# Fitting a nanobody to an acidic β-sheet

How do you grip a surface crowded with negative charge? The site on this Streptococcus SRPBCC family protein consists mostly of β-strands, with glutamates scattered around an accessible tryptophan. Carboxylates are comfortable in water, so a binder that covers them must compensate for the water it displaces while also fitting the aromatic ring.

Target sequence: MKTYTDKLVVNMKAEVAWEALKMMDKWLPNLSTNQAIHFEGGEDFFYEGRKYDIVTKEGIKMSCEISEVNEEAFWIEIHARHSLLHSILNCQVIPLTSSSCQLVRTQSYPGFVGFLFNLFFKRREAGETSEYLEVWKNYAQNQFQTL

Starting nanobody: QVQLVESGGGLVQAGGSLRLSCAASGRTDKIRKYGWYRQAPGKQRELVAAITRSGRPTYGDFVKGRFTISRGNAKNTVYLQMNSLSVEDTAVYYCAARIPVFTGEQNGIPKRIDYWGQGTQVTVSS

Predicted structure:
Amino acid sequence: MKTYTDKLVVNMKAEVAWEALKMMDKWLPNLSTNQAIHFEGGEDFFYEGRKYDIVTKEGIKMSCEISEVNEEAFWIEIHARHSLLHSILNCQVIPLTSSSCQLVRTQSYPGFVGFLFNLFFKRREAGETSEYLEVWKNYAQNQFQTL
Amino acid sequence: QVQLVESGGGLVQAGGSLRLSCAASGRTDKIRKYGWYRQAPGKQRELVAAITRSGRPTYGDFVKGRFTISRGNAKNTVYLQMNSLSVEDTAVYYCAARIPVFTGEQNGIPKRIDYWGQGTQVTVSS
Repeated sequence: MKTYTDKLVVNMKAEVAWEALKMMDKWLPNLSTNQAIHFEGGEDFFYEGRKYDIVTKEGIKMSCEISEVNEEAFWIEIHARHSLLHSILNCQVIPLTSSSCQLVRTQSYPGFVGFLFNLFFKRREAGETSEYLEVWKNYAQNQFQTL
Repeated sequence: QVQLVESGGGLVQAGGSLRLSCAASGRTDKIRKYGWYRQAPGKQRELVAAITRSGRPTYGDFVKGRFTISRGNAKNTVYLQMNSLSVEDTAVYYCAARIPVFTGEQNGIPKRIDYWGQGTQVTVSS
């Protein structure tokens, strides 16, 4: 199973980064790979079991679900599917100091279809992993960071 | 640690129903997923149903809508309602619980520790 991991140290409290992650519906469309996000329901996006769709700029619809949330660990797991392709996204905020933390993102592609996908699309997935962390950081800085 | 105790197994006629229960004790606040697995003689253990902390179920393909997993009001009990039973459902049924362990690494993928009950026999006669 091939994985793509990136990490980013940021100058903010872990709780700030975590709150920004929970508002991912607001910043996921800002990724260069994404065109839109769609989900049903009212005000609250973030909960365990939340289903949503990401439409890529190529027009591919990824059906996503937040399958697991651990508030104490600042950690989530998201499963996304398109046809036979299955991806697993893990994000975590790791506190470093009282005013800094590390953002961690790992994208995994299990199974035979995922193996074939990784043979041909490795560089695209690596780029998305790094951009994800930057967009997440920028959202946190713009919306929550105060002195 | 976590202990799991199954009950509700027994002998039932084909077409009949049984309800299995699993009571969890110990560190149940850390459990993120419960599952029911079964193992027939000479076969590998296979997933019957799983349910997350939020109540989202998943089922093995062979279930075909016949079984329902649920959690009790206290959240430390898990049930498996089995309807339309056939002789192919004869097996030992095991309750399982999964706890993630975050050891401070590395790529945001935790270790997962599984706890198992001792199993309860389900026998379906024709």

Every structure and binding outcome here comes from computation, and nothing has been measured. Residues are numbered sequentially along each chain, without an antibody numbering scheme. Each step makes substitutions in the baseline, the best nanobody so far, whose binding loops are CDR1, CDR2 and CDR3.

## 1. Thr52→Gln

Q: Thr52 in CDR2 only grazes the target's Glu48. Should Thr52→Gln be avoided?

A: Not necessarily; it is predicted to be neutral, and the baseline stays. The longer amide cannot be placed reliably and brings no evident advantage.

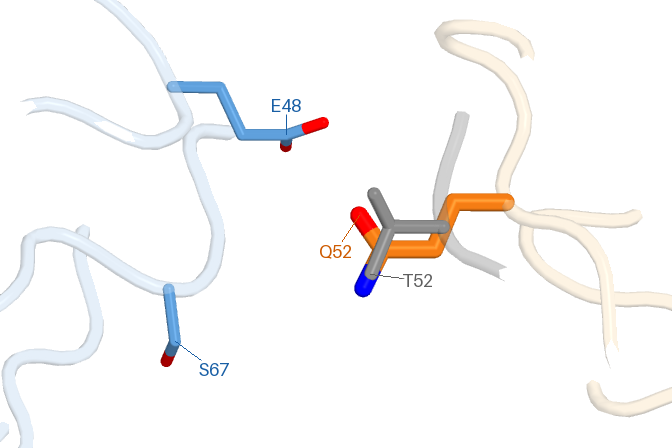
Thr52→Gln, with the old side chain gray, the new one orange and target residues Glu48 and Ser67 blue. These views use one predicted model apiece and draw its polar contacts as dashes; the text goes by what most predictions agree on, which may be fewer bonds.

## 2. Ser54→Arg/Pro110→Asp

Q: Ser54 in CDR2 hydrogen-bonds to target Glu48, and Pro110 in CDR3 rests against target Trp75. Is the interaction likely to be reinforced by Ser54→Arg/Pro110→Asp?

A: No, the prediction is that it weakens. The pose is uncertain, but aspartate may be a poor neighbor for a ring flanked by glutamates.

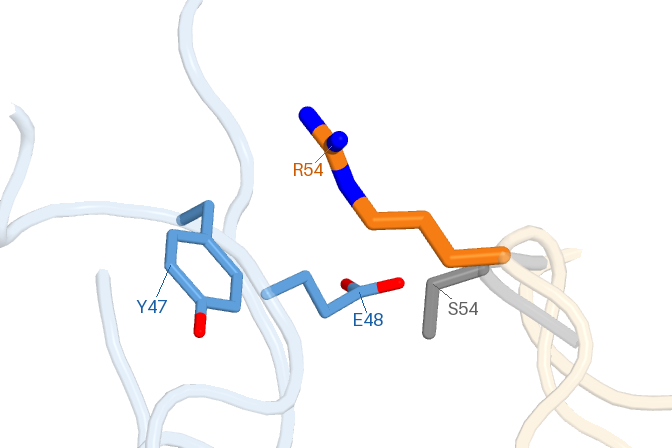
Ser54→Arg, overlaid on the baseline pose beside target Tyr47 and Glu48.

## 3. Ser54→Lys/Gly108→Leu

Q: Ser54 bonds to target Glu48, while Gly108 in CDR3 hydrogen-bonds through its backbone to target Trp75. Is this binder improved by Ser54→Lys/Gly108→Leu?

A: It appears not; predicted binding worsens. No dependable structure emerges. Leucine might crowd the sheet, though losing the serine could also matter.

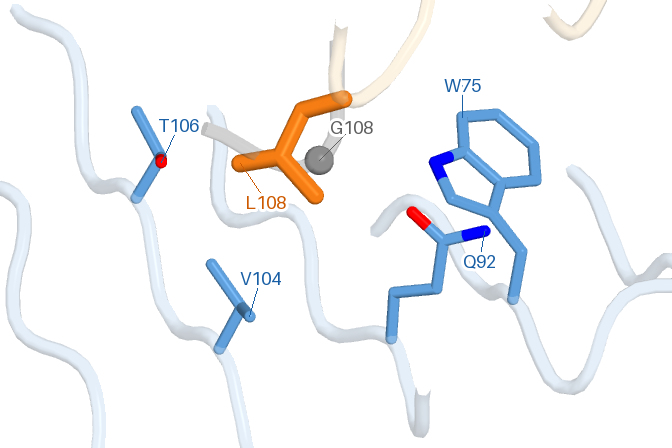
Gly108→Leu among target Trp75, Gln92, Val104 and Thr106.

## 4. Arg32→Pro/Gly108→Ser

Q: Arg32 in CDR1 lies against target Glu68 and Asn70 and bonds to the Val69 backbone between them; Gly108 bonds to target Trp75. True or false: Arg32→Pro/Gly108→Ser would cost some binding.

A: True, binding is predicted to fall. The new contacts are unclear, but proline cannot donate a hydrogen bond, which may contribute.

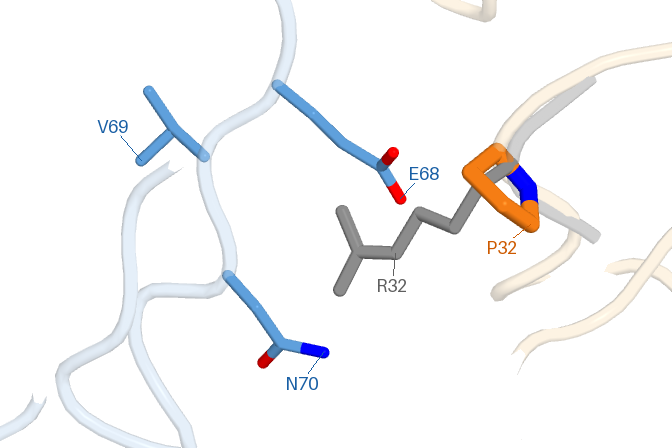
Arg32→Pro, overlaid on the baseline pose near target Glu68, Val69 and Asn70.

## 5. Thr52→Asp

Q: Thr52 sits just within reach of target Glu48. Should Thr52→Asp be avoided?

A: Yes, computed binding drops. The geometry is unresolved, but since uncharged glutamine is tolerated here, repulsion between carboxylates is a plausible cause.

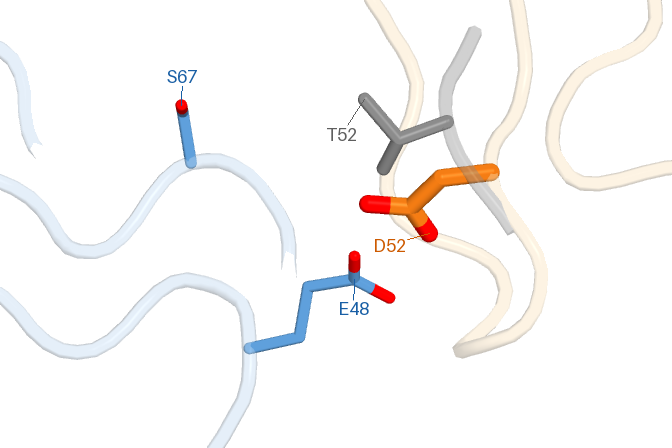
Thr52→Asp beside target Glu48 and Ser67.

## 6. Thr28→Ile/Gln106→Tyr

Q: Thr28 in CDR1 has no lasting target contact, while Gln106 in CDR3 hydrogen-bonds to target Lys7 through backbone and side chain. Is Thr28→Ile/Gln106→Tyr likely to reinforce the interaction?

A: No, it is expected to undermine it. Losing glutamine's amide could matter, but the complex is too uncertain to tell.

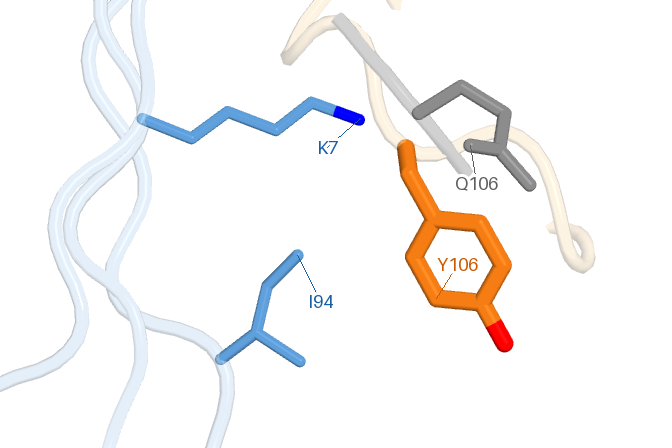
Gln106→Tyr near target Lys7 and Ile94.

## 7. Phe102→Trp/Pro110→Leu

Q: Phe102 in CDR3 nestles against target Asn70, Ala73 and Trp75, and the binder's Pro110 meets the same tryptophan. Does Phe102→Trp/Pro110→Leu improve this binder?

A: Apparently not; modelled binding weakens, with no convincing pose. Both replacements are hydrophobic but larger, suggesting that shape matters around this ring.

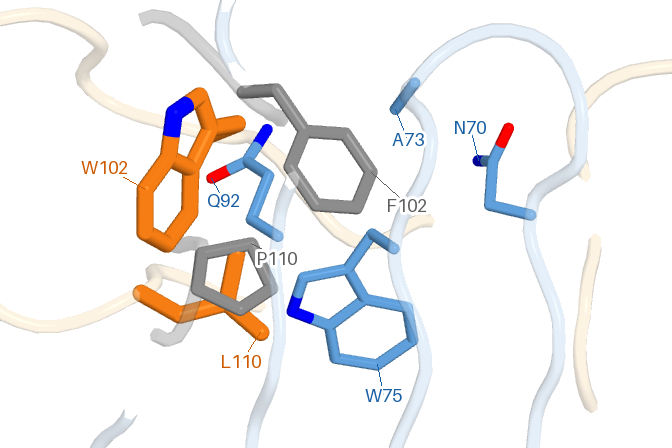
Phe102→Trp/Pro110→Leu, overlaid on the baseline pose with target Asn70, Ala73, Trp75 and Gln92.

## 8. Arg32→Lys/Arg112→Lys

Q: Arg32 contacts the target strand from Glu68 to Asn70, and Arg112 in CDR3 forms a salt bridge with target Glu77. True or false: Arg32→Lys/Arg112→Lys would sacrifice some binding.

A: True, the prediction shows a loss. Neither lysine can be located with confidence. Charge is conserved, so reach or hydrogen-bond geometry at either position may be responsible.

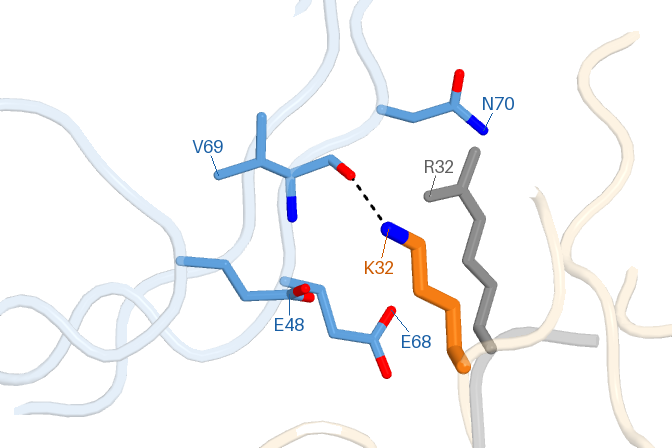
Arg32→Lys with target Glu48, Glu68, Val69 and Asn70.

## 9. Arg53→Lys/Pro110→Leu

Q: Arg53 in CDR2 brushes target Glu48, and Pro110 leans on target Trp75. Should Arg53→Lys/Pro110→Leu be avoided?

A: Yes, predicted binding declines, and the pose is unsettled. Proline may help shape CDR3: every variant replacing Pro110 fares worse, although each carries another substitution.

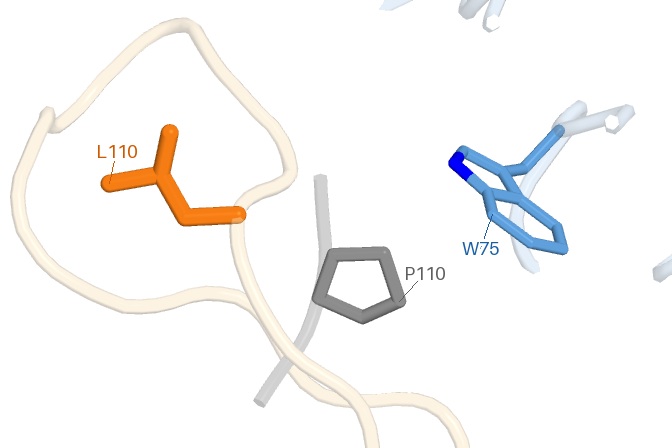
Pro110→Leu beside target Trp75.

## 10. Arg53→Lys/Pro100→Leu

Q: Arg53 hardly reaches target Glu48, and Pro100 in CDR3 only skims target Glu68 and Asn70. Is the interaction likely to be reinforced by Arg53→Lys/Pro100→Leu?

A: Yes, it is predicted to strengthen, and this becomes the baseline. Lys53 forms a salt bridge with Glu72 on a target helix, while Leu100 settles against target Trp75. The binder's Arg56 also engages target Glu48 and its Gln106 meets target Ile94, though its Asn107 leaves target Thr5. Better ring coverage and charge pairing may both contribute.

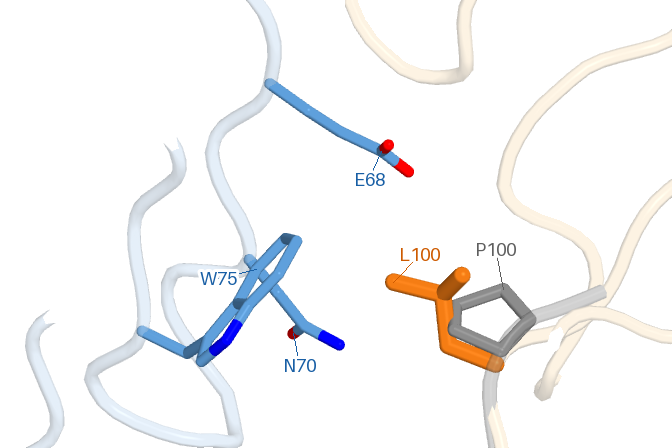
Pro100→Leu with target Glu68, Asn70 and Trp75.

## 11. Arg32→Asn

Q: Arg32 now bonds to the target's Val69 backbone, touches its Asn70 and pairs with its Glu72. Is this binder improved by Arg32→Asn?

A: It appears so; computed binding rises, and Asn32 joins the baseline. It keeps the backbone bond and adds hydrogen bonds to target Glu68 and Asn70. Binder residues Lys33, Arg56 and Arg98 gain salt bridges to target Glu48, Glu43 and Glu68 respectively, while the binder's Thr52 and Arg56 lose hydrogen bonds to target Glu48. A short amide, able to donate and accept, probably suits this strand and leaves room for neighboring charges.

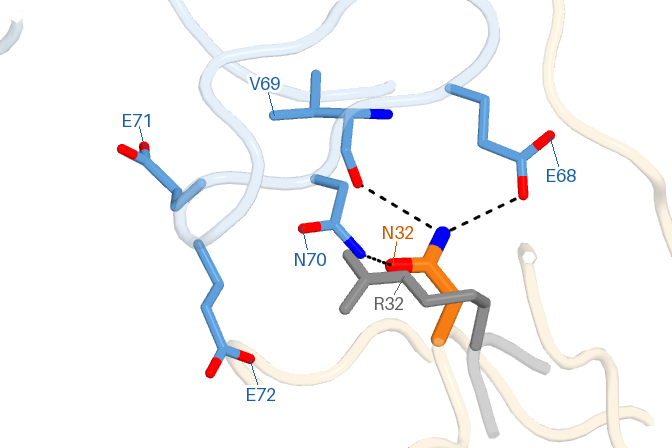
Arg32→Asn along the target stretch from Glu68 to Glu72.

## 12. Thr52→Arg/Gln106→Tyr

Q: Thr52 rests against target Glu48, and Gln106 now lacks a consistent partner. True or false: Thr52→Arg/Gln106→Tyr would cost some binding.

A: True, binding is lost in the prediction. Arg52 forms a salt bridge with target Glu48 and Tyr106 contacts target Ile94, but the binder's Asn107 lets go of target Thr5 and Lys7. The new contacts may not repay that disturbance.

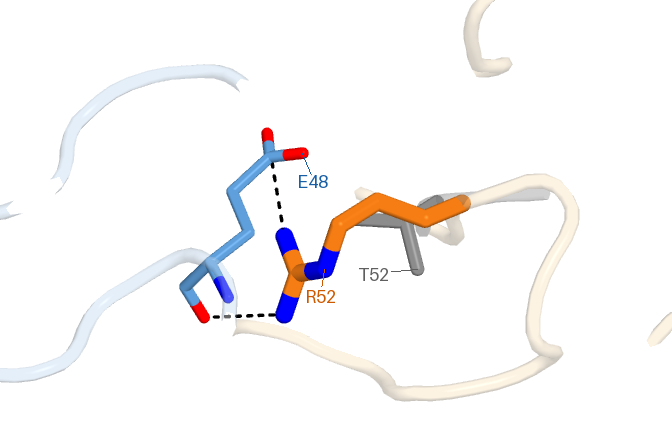
Thr52→Arg beside target Glu48.

## 13. Arg56→Ile

Q: Arg56 in CDR2 pairs with Glu43 and lies against Tyr47, both in a loop region of the target. Should Arg56→Ile be avoided?

A: Yes, modelled binding drops. Ile56 scarcely reaches target Tyr47 and Glu48, and CDR3 trades contacts around target Lys7. This position probably needs arginine's length and charge, which a short, branched hydrocarbon cannot supply.

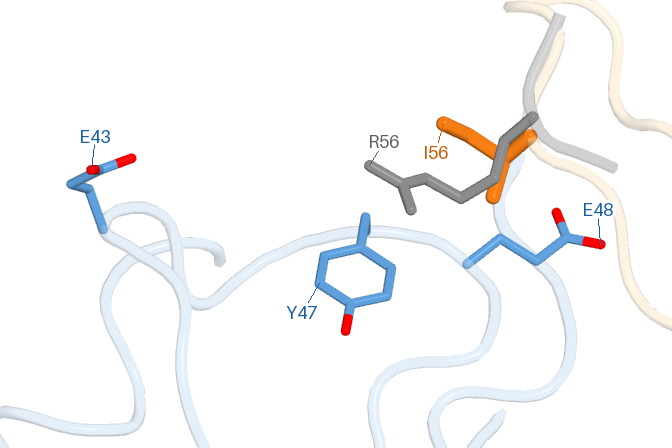
Arg56→Ile with target Glu43, Tyr47 and Glu48.

## 14. Arg56→Gly/Arg98→Lys

Q: Arg56 holds target Glu43 and Tyr47, while Arg98 in CDR3 pairs with target Glu68. Is Arg56→Gly/Arg98→Lys likely to reinforce the interaction?

A: No, a weaker interaction is expected. Neither replacement keeps a stable contact, and the binder's Asn32 loses its bond to target Val69. Gains near target Lys7 and Ile94 seem insufficient to offset the missing salt bridges.

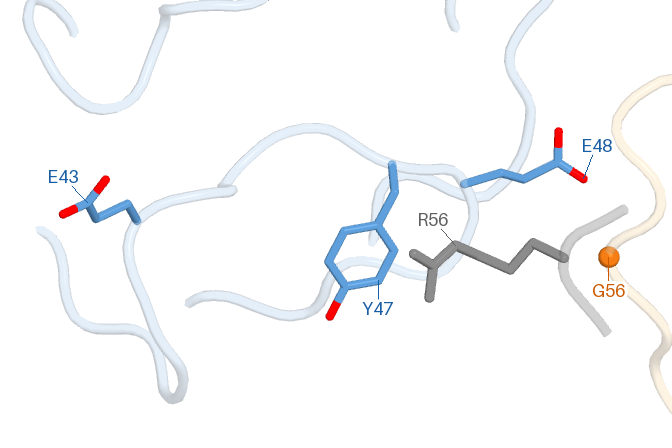
Arg56→Gly near target Glu43, Tyr47 and Glu48.

## 15. Asn32→Met/Phe102→Gln

Q: Asn32 hydrogen-bonds to target Glu68, Val69 and Asn70, while Phe102 fits against target Asn70, Ala73, Trp75 and Gln92. Is this binder improved by Asn32→Met/Phe102→Gln?

A: It appears not; predicted binding is far worse, with no trustworthy pose. Putting a nonpolar chain among hydrogen bonds and a polar one in place of a packed ring plausibly mismatches both spots.

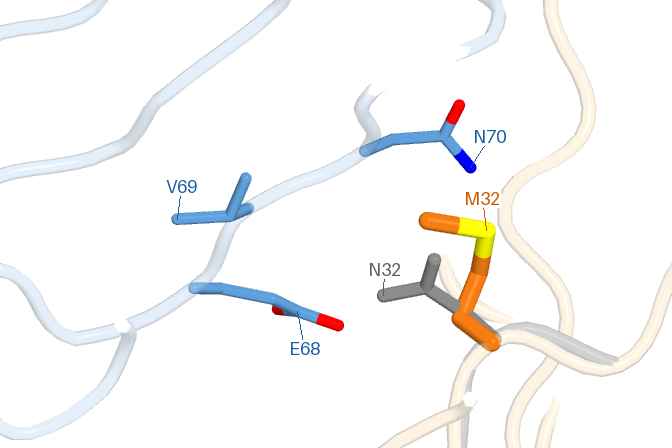
Asn32→Met, overlaid on the baseline pose with target Glu68, Val69 and Asn70.

## 16. Thr52→Asn/Arg112→Lys

Q: Thr52 touches target Glu48, and Arg112 now bridges target Glu68 and Glu77. True or false: Thr52→Asn/Arg112→Lys would cost some binding.

A: False; it gains predicted binding, and both substitutions enter the baseline. Asn52 adds a hydrogen bond to target Glu48, Lys112 preserves the salt bridges, and the binder's Lys33 gains one with target Glu68. Asparagine may have a suitable reach, although its effect is not separated from lysine's.

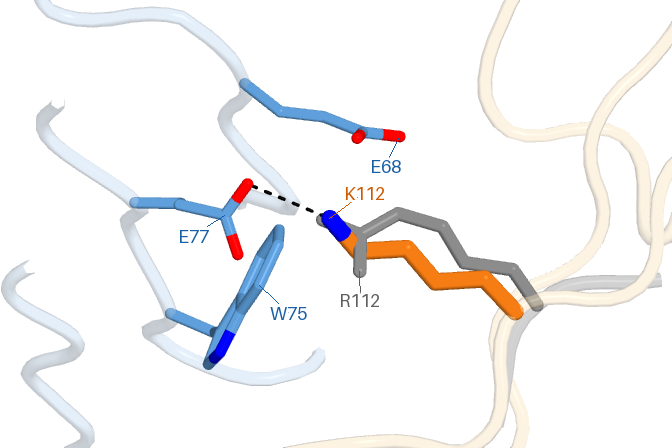
Arg112→Lys with target Glu68, Trp75 and Glu77.

## 17. Gly108→Ser/Lys112→Pro

Q: Gly108 bonds through its backbone to target Trp75, and Lys112 pairs with target Glu68 and Glu77. Should Gly108→Ser/Lys112→Pro be avoided?

A: Yes, computed binding drops sharply. Ser108 keeps the backbone bond, hydrogen-bonds to target Gln92 and touches target Val104, but Pro112 finds no lasting partner. The bonds just gained by the binder's Lys33 and Asn52 also disappear. Lost charge or proline's backbone constraint may outweigh anything serine adds.

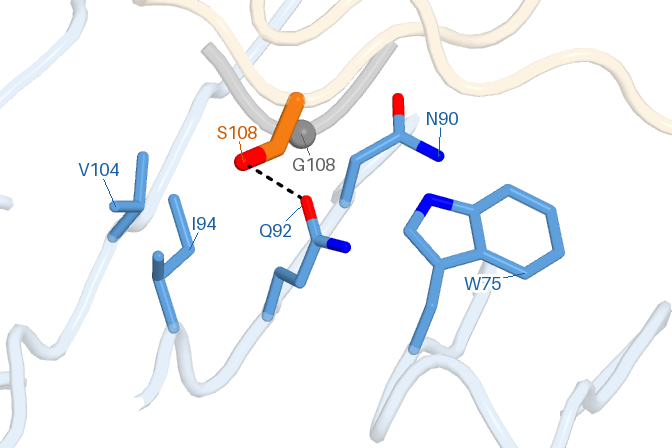
Gly108→Ser among target Trp75, Asn90, Gln92, Ile94 and Val104.

## 18. Leu100→Gln/Gln106→Phe

Q: Leu100 presses against target Glu68 and Trp75, while Gln106 has no regular partner. Is the interaction likely to be reinforced by Leu100→Gln/Gln106→Phe?

A: No, it is predicted to weaken. Gln100 still meets target Trp75 and hydrogen-bonds to target Glu68 and Asn70, while Phe106 contacts target Lys7 and Ile94. However, the binder's Asn32 loses its bond to target Asn70, and its Lys33 loses those to target Ser67 and Glu68. Glutamine may be competing with CDR1 for partners.

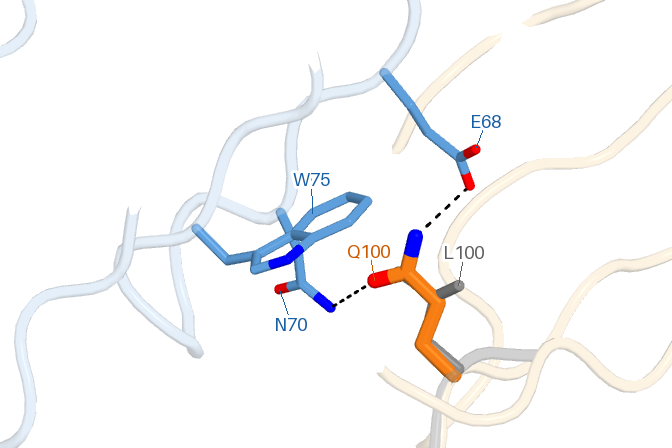
Leu100→Gln with target Glu68, Asn70 and Trp75.

## What this target wants

The best design is the one from step 16, with far better predicted binding than the start and a confidently modelled interface. It carries Arg32→Asn/Thr52→Asn/Arg53→Lys/Pro100→Leu/Arg112→Lys.

Final sequence: QVQLVESGGGLVQAGGSLRLSCAASGRTDKINKYGWYRQAPGKQRELVAAINKSGRPTYGDFVKGRFTISRGNAKNTVYLQMNSLSVEDTAVYYCAARILVFTGEQNGIPKKIDYWGQGTQVTVSS

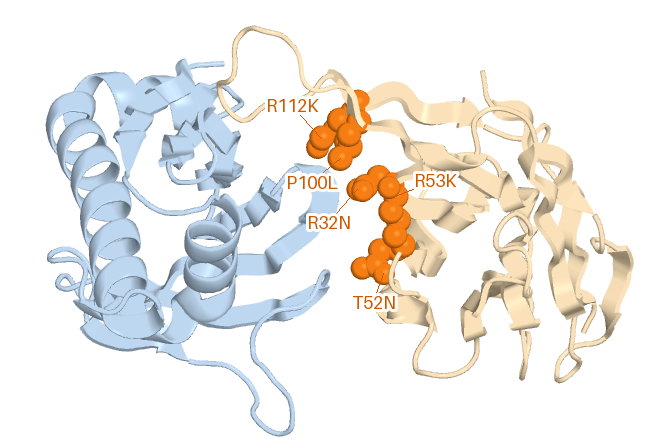
The final complex, with the target pale blue, the binder pale orange and side chains that differ from the start as orange spheres.

The predictions favor nonpolar cover for target Trp75, supplied by the binder's Leu100, Phe102 and Pro110, with a backbone bond from Gly108. Alongside them, the binder's Asn107 and Ile109 extend across the sheet to target Thr5, Asn90 and Thr106.

Around that center, they favor positive side chains that reach particular glutamates. From binder to target, Lys33 pairs with Glu48 and Glu68, Lys53 with Glu72, Arg56 with Glu43, Arg98 with Glu68, and Lys112 with Glu68 and Glu77. Framework Asp61 reverses the pattern by pairing with target Lys51. At binder positions 32 and 52, short neutral amides are preferred, with the clearest evidence for Asn32.

The predictions argue against an acid at binder position 52 and against removing Arg56. More tentatively, because the substitutions come in pairs, they disfavor polar residues at 100 and 102, aromatics at 106, proline at 112, and replacing Ser54, Gly108 or Pro110. Even on so acidic a surface, an extra charge or contact is expected to help only if it is worth more than the interactions it displaces.